# Nanobody design against a bacterial molybdenum cofactor carrier

Target, the molybdenum cofactor carrier: MPTIERIRSGGQTGADRGALDAARDAGIPITGWCPRGGWAEDAPDPPGVRAAYPELTETDTDDPADRTIRNVRDADATLIVVPAEAWHSPGTDLTRQAALRLGRPVLTLADDDLAPVTAWLETVGCRELNVAGPRESQAPGIHARTREVVRRLLRE

Starting nanobody, numbered sequentially along the chain: EVQLVESGGGTVQPGGSLRLSCEVSGTNVRIYFEGWDRQAPGKQRELVATITIDGFTNYADSVKGRFAISRDKDKNTVYLEMNNLKPEDTAVYYCDVFYLDAASGTTLDSWGQGTQVTVSS

Predicted starting complex, target first:
Amino acid sequence: MPTIERIRSGGQTGADRGALDAARDAGIPITGWCPRGGWAEDAPDPPGVRAAYPELTETDTDDPADRTIRNVRDADATLIVVPAEAWHSPGTDLTRQAALRLGRPVLTLADDDLAPVTAWLETVGCRELNVAGPRESQAPGIHARTREVVRRLLRE
Amino acid sequence: EVQLVESGGGTVQPGGSLRLSCEVSGTNVRIYFEGWDRQAPGKQRELVATITIDGFTNYADSVKGRFAISRDKDKNTVYLEMNNLKPEDTAVYYCDVFYLDAASGTTLDSWGQGTQVTVSS
């Protein structure tokens, strides 16, 4: 049984935010890197996402790629939640490449079957999980879906 | 689009050293990763070393402790220092980059034409 002790994300709408909200609902600590000024599409002005999620740390740049790479590096594993198996975006491509190049475990979840995710987390021995995926504007409903996925993972 | 120019390959004896260089140029691009791959005859291409935009490095297990990747930001050049070379290091070495092409909004993984490294007794 994996024991997730902390949830990490970049704080953006959609998958990022859903994961943080699920962790908070479960009383699990959150952390993560966010862009300078805390930028997110629903919180464009400083302190941005950090107003509601002060646990997040800003990088030196407003380039979201920097925080994405750092979040993959600093976690034990990365789960990417997407609306469909063939989903592609610069953000999810970057996340997969970061994991590959940094030798970090990564798994993409495109359906509701969490059994492979649970088995994978046990194999990794994951304590700090980075959660990534599309913005809410790119994939409406992905926030709620990711919140439910993480809620289930945290209940063990 | 980026252009990648590798240099520094050659033939060395086992235990020898080489330094590979790769000049990286391009307009309207954001470089996320730079690195080196290699492909030996009859084998699949494998990642050897990578360096992130914030300077963190990672290496294949087979080269850890022997190879070092670095970047000179002023020269837009990535280096691979190869020490204690072994016959199994013989391969064509490719500089690679992963980047965002700002004009198309797509990510690309590109590599150069390669430079031969031969380690022979």
């Amino acid at each position: 049984m994996p024991t997730i002790e902390r949830i990490r994300s970049g704080g953006q709408t959609g998958a990022d935010r859903g994961a943080l909200d699920a962790a908070r609902d479960a009383g699990i600590p959150i952390t993560g890197w966010c862009p300078r000024g805390g930028w997110a599409e629903d919180a464009p002005d400083p302190p941005g996402v950090r107003a509601a999620y002060p646990e997040l740390t800003e990088t030196d740049t407003d380039d979201p790629a920097d925080r994405t790479i750092r979040n993959v590096r600093d976690a034990d594993a990365t789960l990417i939640v997407v609306p469909a198996e063939a989903w592609h975006s610069p953000g999810t491509d970057l996340t997969r490449q970061a994991a590959l190049r940094l030798g970090r475990p990564v798994l993409t979840l495109a359906d509701d079957d969490l059994a492979p995710v649970t088995a994978w987390l046990e194999t990794v021995g994951c304590r700090e999980l980075n959660v990534a995926g599309p913005r809410e504007s790119q994939a409406p409903g992905i926030h709620a879906r990711t919140r439910e996925v993480v809620r289930r993972l945290l209940r063990e | 689009e980026v252009q990648l120019v590798e240099s520094g390959g050659g033939t060395v004896q086992p235990g020898g050293s080489l330094r590979l260089s790769c000049e990286v140029s391009g307009t309207n691009v954001r470089i996320y990763f730079e690195g080196w791959d290699r492909q030996a005859p009859g084998k699949q291409r494998e990642l050897v070393a990578t360096i992130t935009i914030d300077g963190f490095t990672n290496y294949a297990d087979s080269v850890k402790g022997r190879f070092a990747i670095s970047r000179d930001k002023d020269k837009n050049t990535v280096y691979l220092e190869m020490n204690n070379l072994k016959p199994e290091d013989t391969a064509v070495y490719y500089c690679d980059v992963f980047y965002l092409d700002a004009a198309s909004g797509t990510t690309l993984d590109s590599w150069g034409q390669g430079t031969q490294v031969t380690v022979s007794s």

Every structure here, and every gain, loss or tie in binding, is computed rather than measured.

## CDR1 and the central hydrophobic contacts

Variant R30Y+Y32V+T50D+I53H has far lower predicted target affinity than the running best, here the starting design. In that design, binder R30 forms a salt bridge with target D63, Y32 rests against target A65 and L94, and T50 hydrogen-bonds to target R101. The substitutions remove the charge at 30 and the ring at 32, but the variant has no reliable pose from which to assign blame.

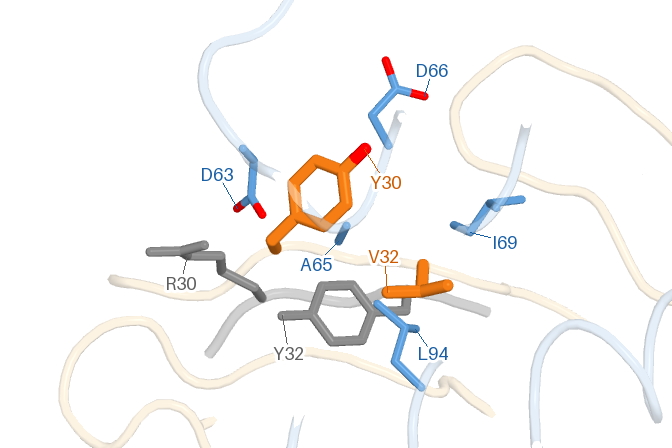
Y32V and R30Y near target D63, A65 and L94, with old side chains gray, new ones orange and target residues blue. These views use one predicted model apiece and draw its polar contacts as dashes; the text follows the consensus of the predictions, so the two can differ.

From what the model says, T50S+F56L+F98H+T107F likely diminishes binding severely. Binder F98 lies across target D93, L94 and Q97, whereas the more polar H98 contacts R101 instead. F107 reaches target L94 and Q97, but gives up the threonine's contact with P90 and hydrogen bond to D93. Binder Y32 also loses target L94, so the new ring may be disrupting a surface that is already well covered.

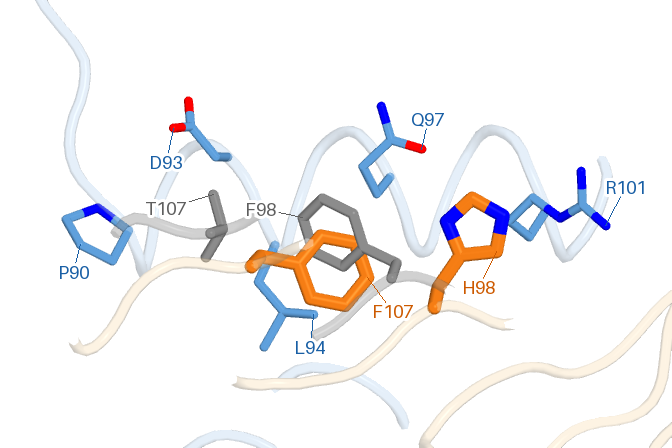
F98H and T107F with target P90, D93, L94, Q97 and R101.

For R30N+F56I+F98K, the predicted verdict is a badly impaired binder. No dependable pose emerges. N30 cannot form a salt bridge with target D63, I56 removes the ring lying against target R73, and K98 puts a positive charge near target L94 and R101. Any of these could contribute.

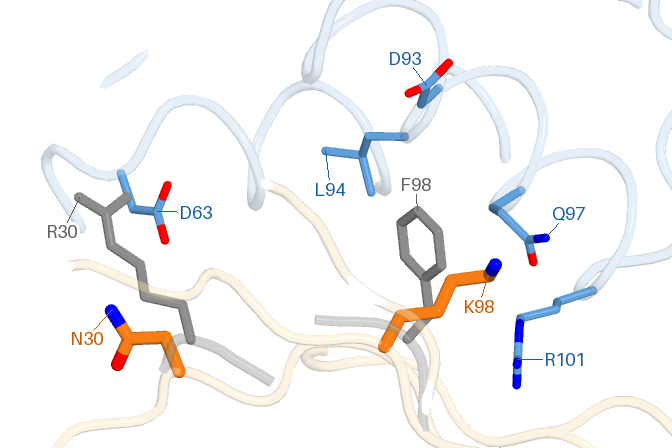
F98K and R30N laid onto the earlier design's pose, with target D63, L94 and R101.

Variant F33E+G35S+F56Y+T107E falls far below the running best in predicted affinity. Binder F33 normally sits among target I69, Q97, A98 and R101, a largely nonpolar setting where a carboxylate would be costly to bury. E107 could also repel target D93. Both are inferences from the starting structure, since the variant cannot be placed with confidence.

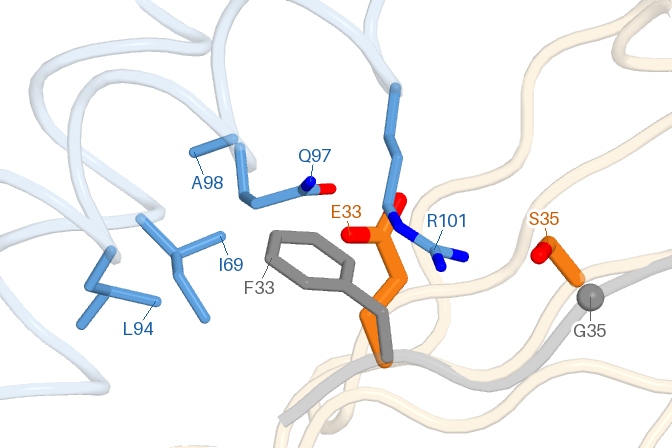
F33E and G35S laid onto the earlier design's pose, with target I69, Q97, A98 and R101.

According to the model, R30K+G105D+L108K likely enhances binding, and this candidate becomes the running best. The contacts do little to explain why. Binder K30 keeps the positive charge but only grazes target D63, position 105 still just brushes target P90, and 108 makes no lasting contact in either form. Binder F33 does add a contact with target L94, though no single substitution can be credited.

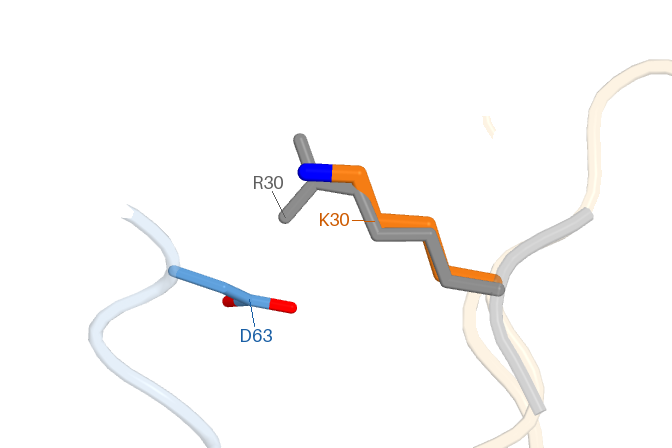
R30K beside target D63.

## The charged patch and the surface around target L94

The computed verdict on D54W+N58E+D96Q+F98H is an impaired binder. Binder D54 forms salt bridges with target R70 and R73, despite lying close to the like-charged D66. W54 trades these for packing against target D63, A65, D66 and I69. E58 gains a salt bridge to target R104 but loses a hydrogen bond to the backbone of R101, while Q96 replaces a salt bridge to R101 with a hydrogen bond. H98 retains only target Q97. The lost charge pairs and thinner packing at 98 may outweigh the gains.

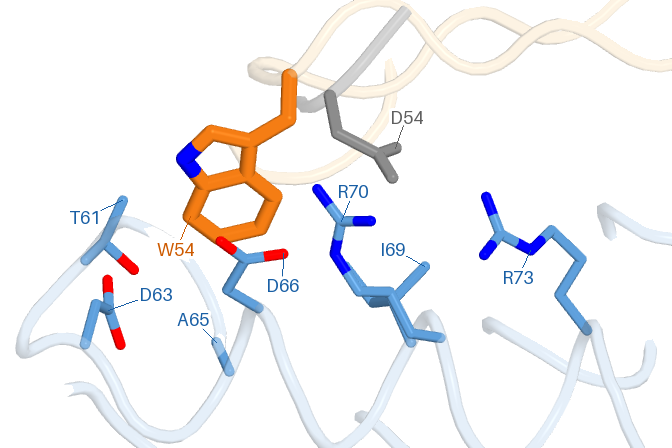
D54W among target D63, A65, D66, I69, R70 and R73.

Variant Y32F+I53V+L100F is similar to the running best in predicted affinity and is not carried forward. Binder F32 covers target A65 and L94 just as tyrosine does, which suggests the hydroxyl is dispensable. F100 keeps the contact with target P90. The shorter V53 falls away from target D66 and I69, and binder F33 loses target L94, with no evident net cost.

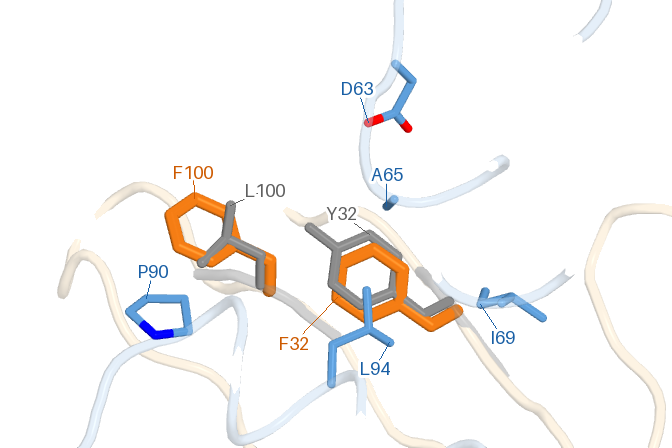
Y32F and L100F with target A65, P90 and L94.

The model indicates that K30Y+Y32L likely weakens binding. Binder Y30 packs against target D63 and hydrogen-bonds to it, making more contact than the lysine. However, L32 touches target L94 without reaching A65, and binder F98 loses target D93. A plausible reading is that position 32 needs an aromatic ring to span A65 and L94.

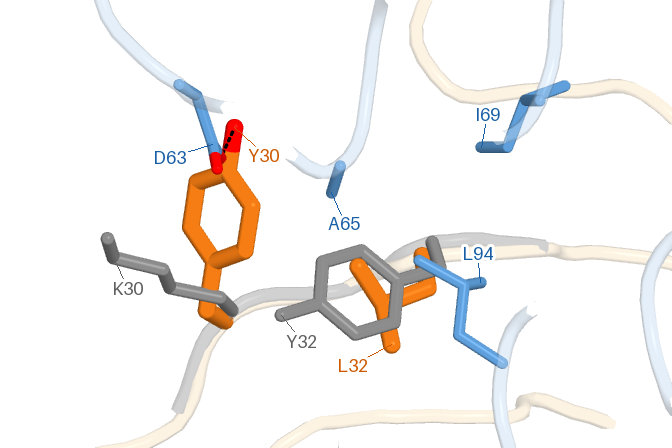
Y32L and K30Y with target D63, A65 and L94.

For T50P+L100D, the prediction is a poorer binder. Binder P50 still lies against target R101, but D100 loses the leucine's nonpolar contact with target P90. Binder F33 gains target L102 while losing L94 and Q97, and framework residue L47 separates from R101. Proline may distort the strand that supports these contacts, although the loss at 100 could matter as much.

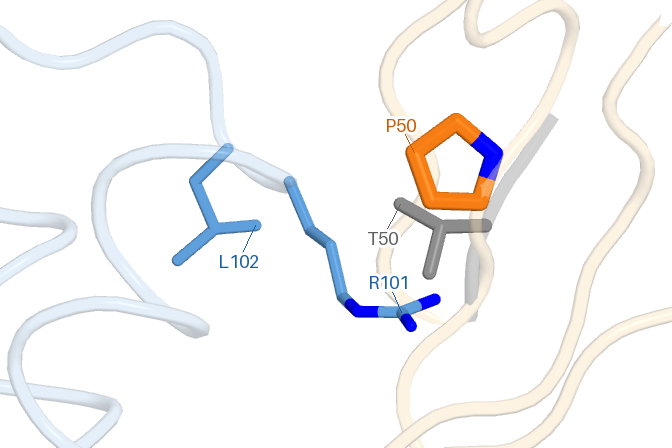
T50P beside target R101 and L102.

Variant F33N+F56S+L100W+T107S has much lower modelled affinity than the running best. It yields no trustworthy pose. Small polar side chains replace two binder rings: F33 at the center of the interface, and F56 against target R73 and L102. Losing that much nonpolar surface is a reasonable, though unconfirmed, explanation.

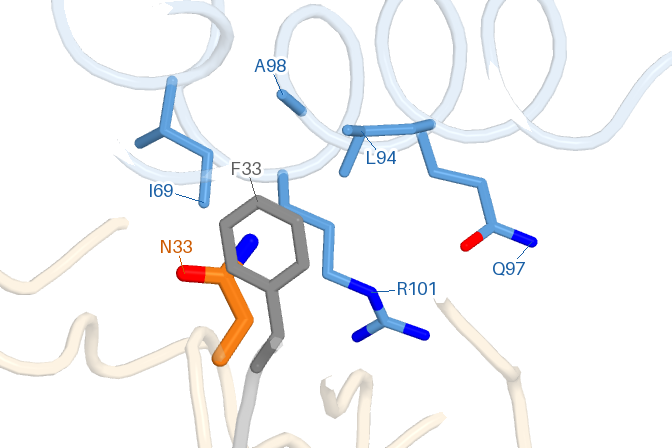
F33N with target I69, L94, Q97, A98 and R101.

Going by the model, Y32F+F33Y+I53V+F98Y likely reduces binding. Binder Y33 keeps only target R101, losing I69, L94, Q97 and A98, and Y98 loses target D93. Y32F and I53V have already appeared in a neutral candidate, so suspicion falls on the two added hydroxyls. The site around 33 in particular may have no room for a polar tip.

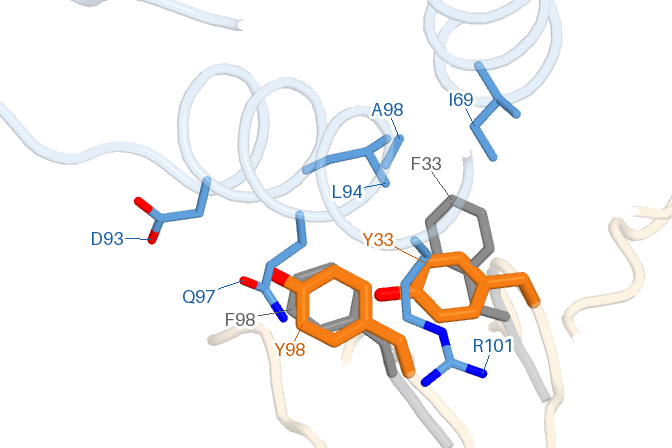
F33Y and F98Y with target I69, D93, L94, Q97, A98 and R101.

K30E+Y32G+F98W+T107Y receives a predicted verdict of impaired binding. Binder E30 sets a negative charge beside target D63, and G32 leaves target A65 and L94 without their ring. The larger W98 contacts only target Q97, while Y107 touches target P90 and L94 but has no hydrogen bond to D93. New hydrogen bonds from binder A49 and T50 to target R101 apparently do not compensate.

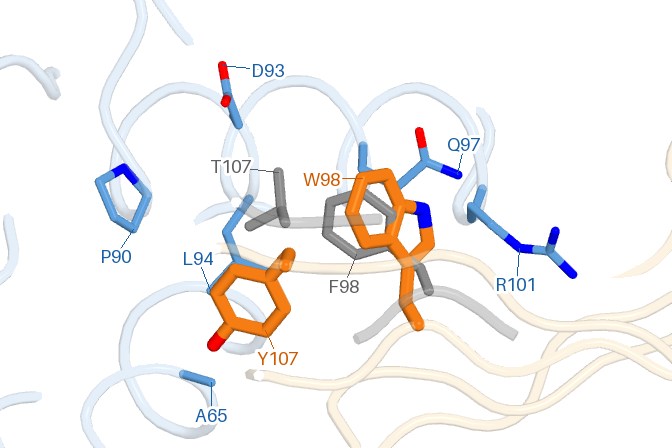
F98W and T107Y with target P90, D93, L94, Q97 and R101.

## CDR2 and the neighborhood of target R101

Variant E34Y+T52R+N58L+D105N ranks far beneath the running best in predicted affinity. Its pose is too uncertain to read. In the running best, binder T52 sits against target I69, and an arginine there would bring bulk and positive charge close to target R70 and R73. L58 also lacks the amide that hydrogen-bonds to the backbone of target R101.

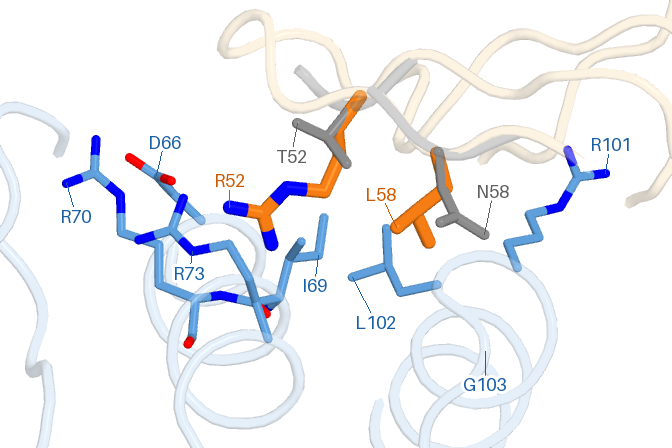
T52R and N58L laid onto the earlier design's pose, with target I69, R70, R73 and R101.

In the model, T50A+F56S+N58H likely diminishes binding sharply. Binder A50 still touches target R101, S56 hydrogen-bonds to target R73, and H58 lies along target R101, L102 and G103 with a hydrogen bond to the L102 backbone. The clearest loss is the nonpolar packing of position 56 against R73 and L102, but the contacts do not readily account for so large a drop.

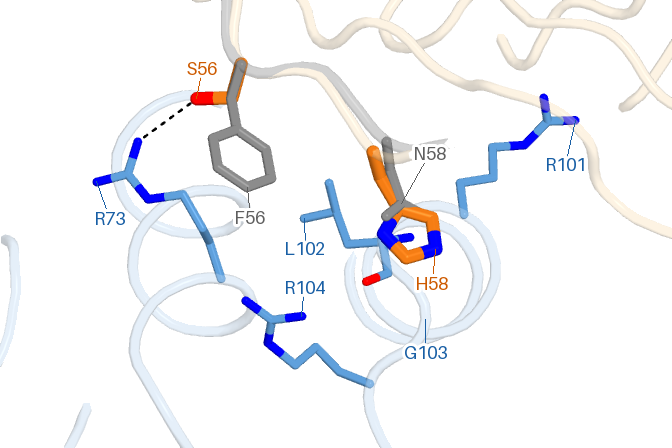
N58H and F56S with target R73, R101, L102 and G103.

For Y32F+D96Q, the predicted verdict is an improved binder, and it becomes the running best. Binder F32 preserves the packing against target A65 and L94. Q96 lies against target R101 and hydrogen-bonds to it in place of the aspartate's salt bridge. Binder D37 takes over from D109 as a charge partner for R101, and A49 and T50 add hydrogen bonds to it, although the same rearrangement occurs in weaker candidates. Y32F's earlier appearance in a neutral candidate points toward Q96, but D96Q is never tested alone and also appears in one that fares worse.

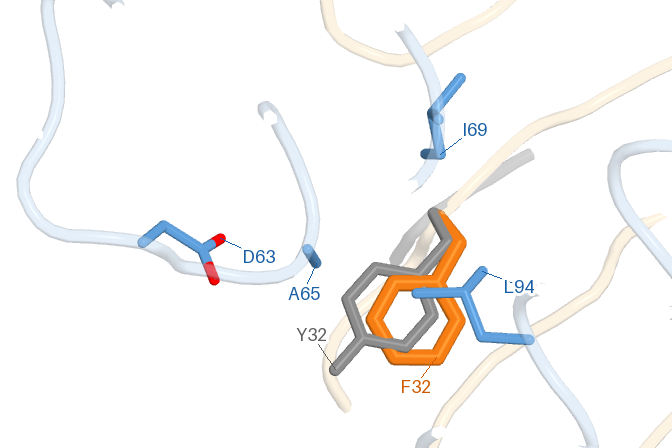
Y32F with target A65 and L94.

Variant E34T+T52S+F56V+N58G has higher predicted affinity than the running best and replaces it. Binder V56 keeps target R73 and L102 and adds I69, so a compact hydrophobic side chain can serve here. S52 retains target I69 but not L102, G58 gives up the hydrogen bond to the R101 backbone, and T34 stays off the target. Binder D54 now packs against target D66, and D109 resumes the salt bridge to R101 in place of D37. Smaller side chains may let CDR2 settle better as a group, since leucine, isoleucine and serine at 56 each appear in much weaker combinations.

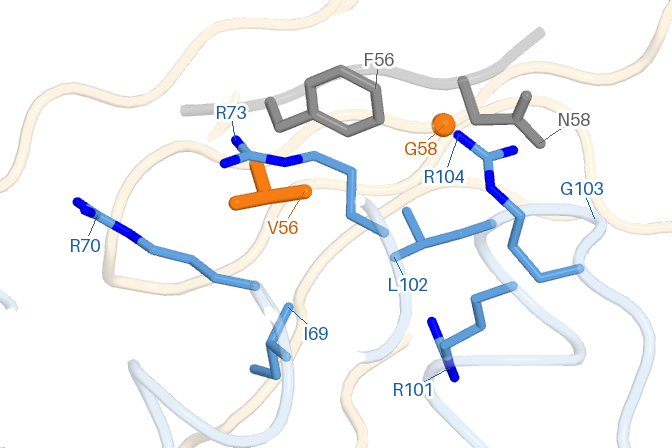
F56V and N58G with target I69, R73, R101 and L102.

## The D63 edge and the central contacts

From what the model says, K30L+F32Y likely has little effect on binding, so the running best stands. Binder K30 forms a salt bridge with target D63 in this background, whereas L30 makes no stable contact. Y32 covers target A65 and L94 as before. Binder D54 exchanges its salt bridge with target R70 for a backbone hydrogen bond, and V56 adds packing against R70. These exposed charge pairs therefore seem replaceable.

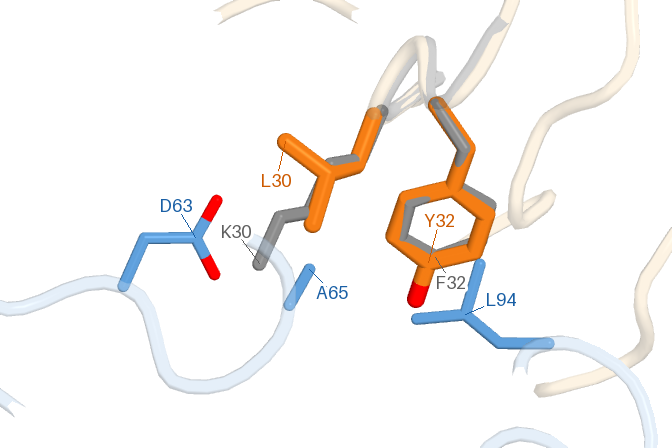
F32Y and K30L with target D63, A65 and L94.

The computed verdict on F33L+S52G+Q96R+D105L is a severely impaired binder. The model finds no convincing pose. Binder R96 would face the like-charged target R101, L33 removes the ring that lies against target I69, A98 and R101, and G52 has no side chain to offer I69. Their separate effects cannot be resolved.

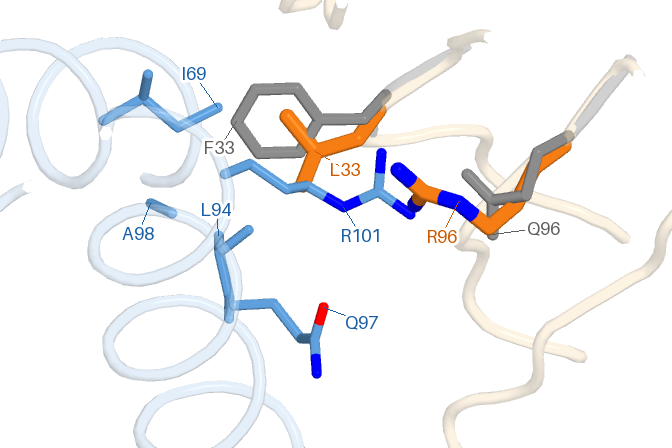
F33L and Q96R laid onto the earlier design's pose, with target I69, A98 and R101.

## What the predictions favor at this interface

The best design overall carries R30K+Y32F+E34T+T52S+F56V+N58G+D96Q+G105D+L108K. It is predicted to bind far better than the starting nanobody, with a confidently modelled interface.

Its sequence: EVQLVESGGGTVQPGGSLRLSCEVSGTNVKIFFTGWDRQAPGKQRELVATISIDGVTGYADSVKGRFAISRDKDKNTVYLEMNNLKPEDTAVYYCQVFYLDAASDTTKDSWGQGTQVTVSS

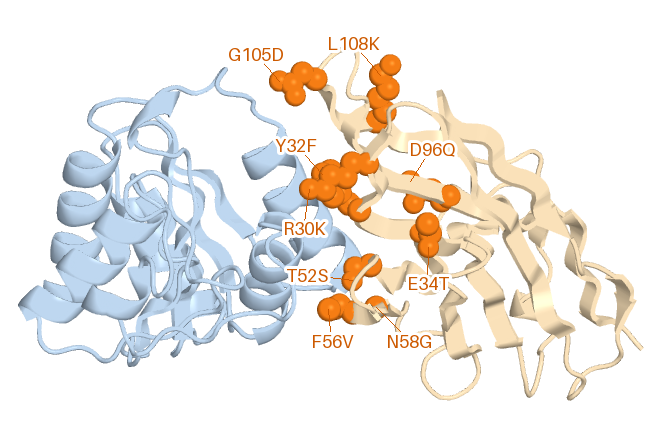
The whole final complex, with the target pale blue, the binder pale orange and side chains that differ from the start as orange spheres.

The predictions favor aromatic coverage of the target's mostly helical face. Binder position 32 accepts phenylalanine or tyrosine against target A65 and L94. Phenylalanine is preferred at 33, against target I69, A98 and R101, and at 98, against target L94, Q97 and R101. Every candidate that replaces either phenylalanine does worse, even with another aromatic, though always alongside other substitutions.

Target R101 is the hub. The favored arrangement surrounds it with packing from binder L47 and T50, a hydrogen bond from Q96 and a salt bridge from D109. In CDR2, the compact set S52, V56 and G58 is favored, with V56 covering target I69, R73 and L102 and D54 pairing with target R70. In CDR3, a hydrophobic residue at 100 meets target P90, and T107 both touches P90 and hydrogen-bonds to D93. Binder K30 complements target D63 but appears optional.

The predictions argue against polar or charged replacements at binder positions 33 and 98, loss of the ring at 32, serine at 56, and replacing T50 or T107. They also discourage like charges facing target D63, D93 or R101. Added hydrogen bonds at the edges appear to be a poor trade for the central packing.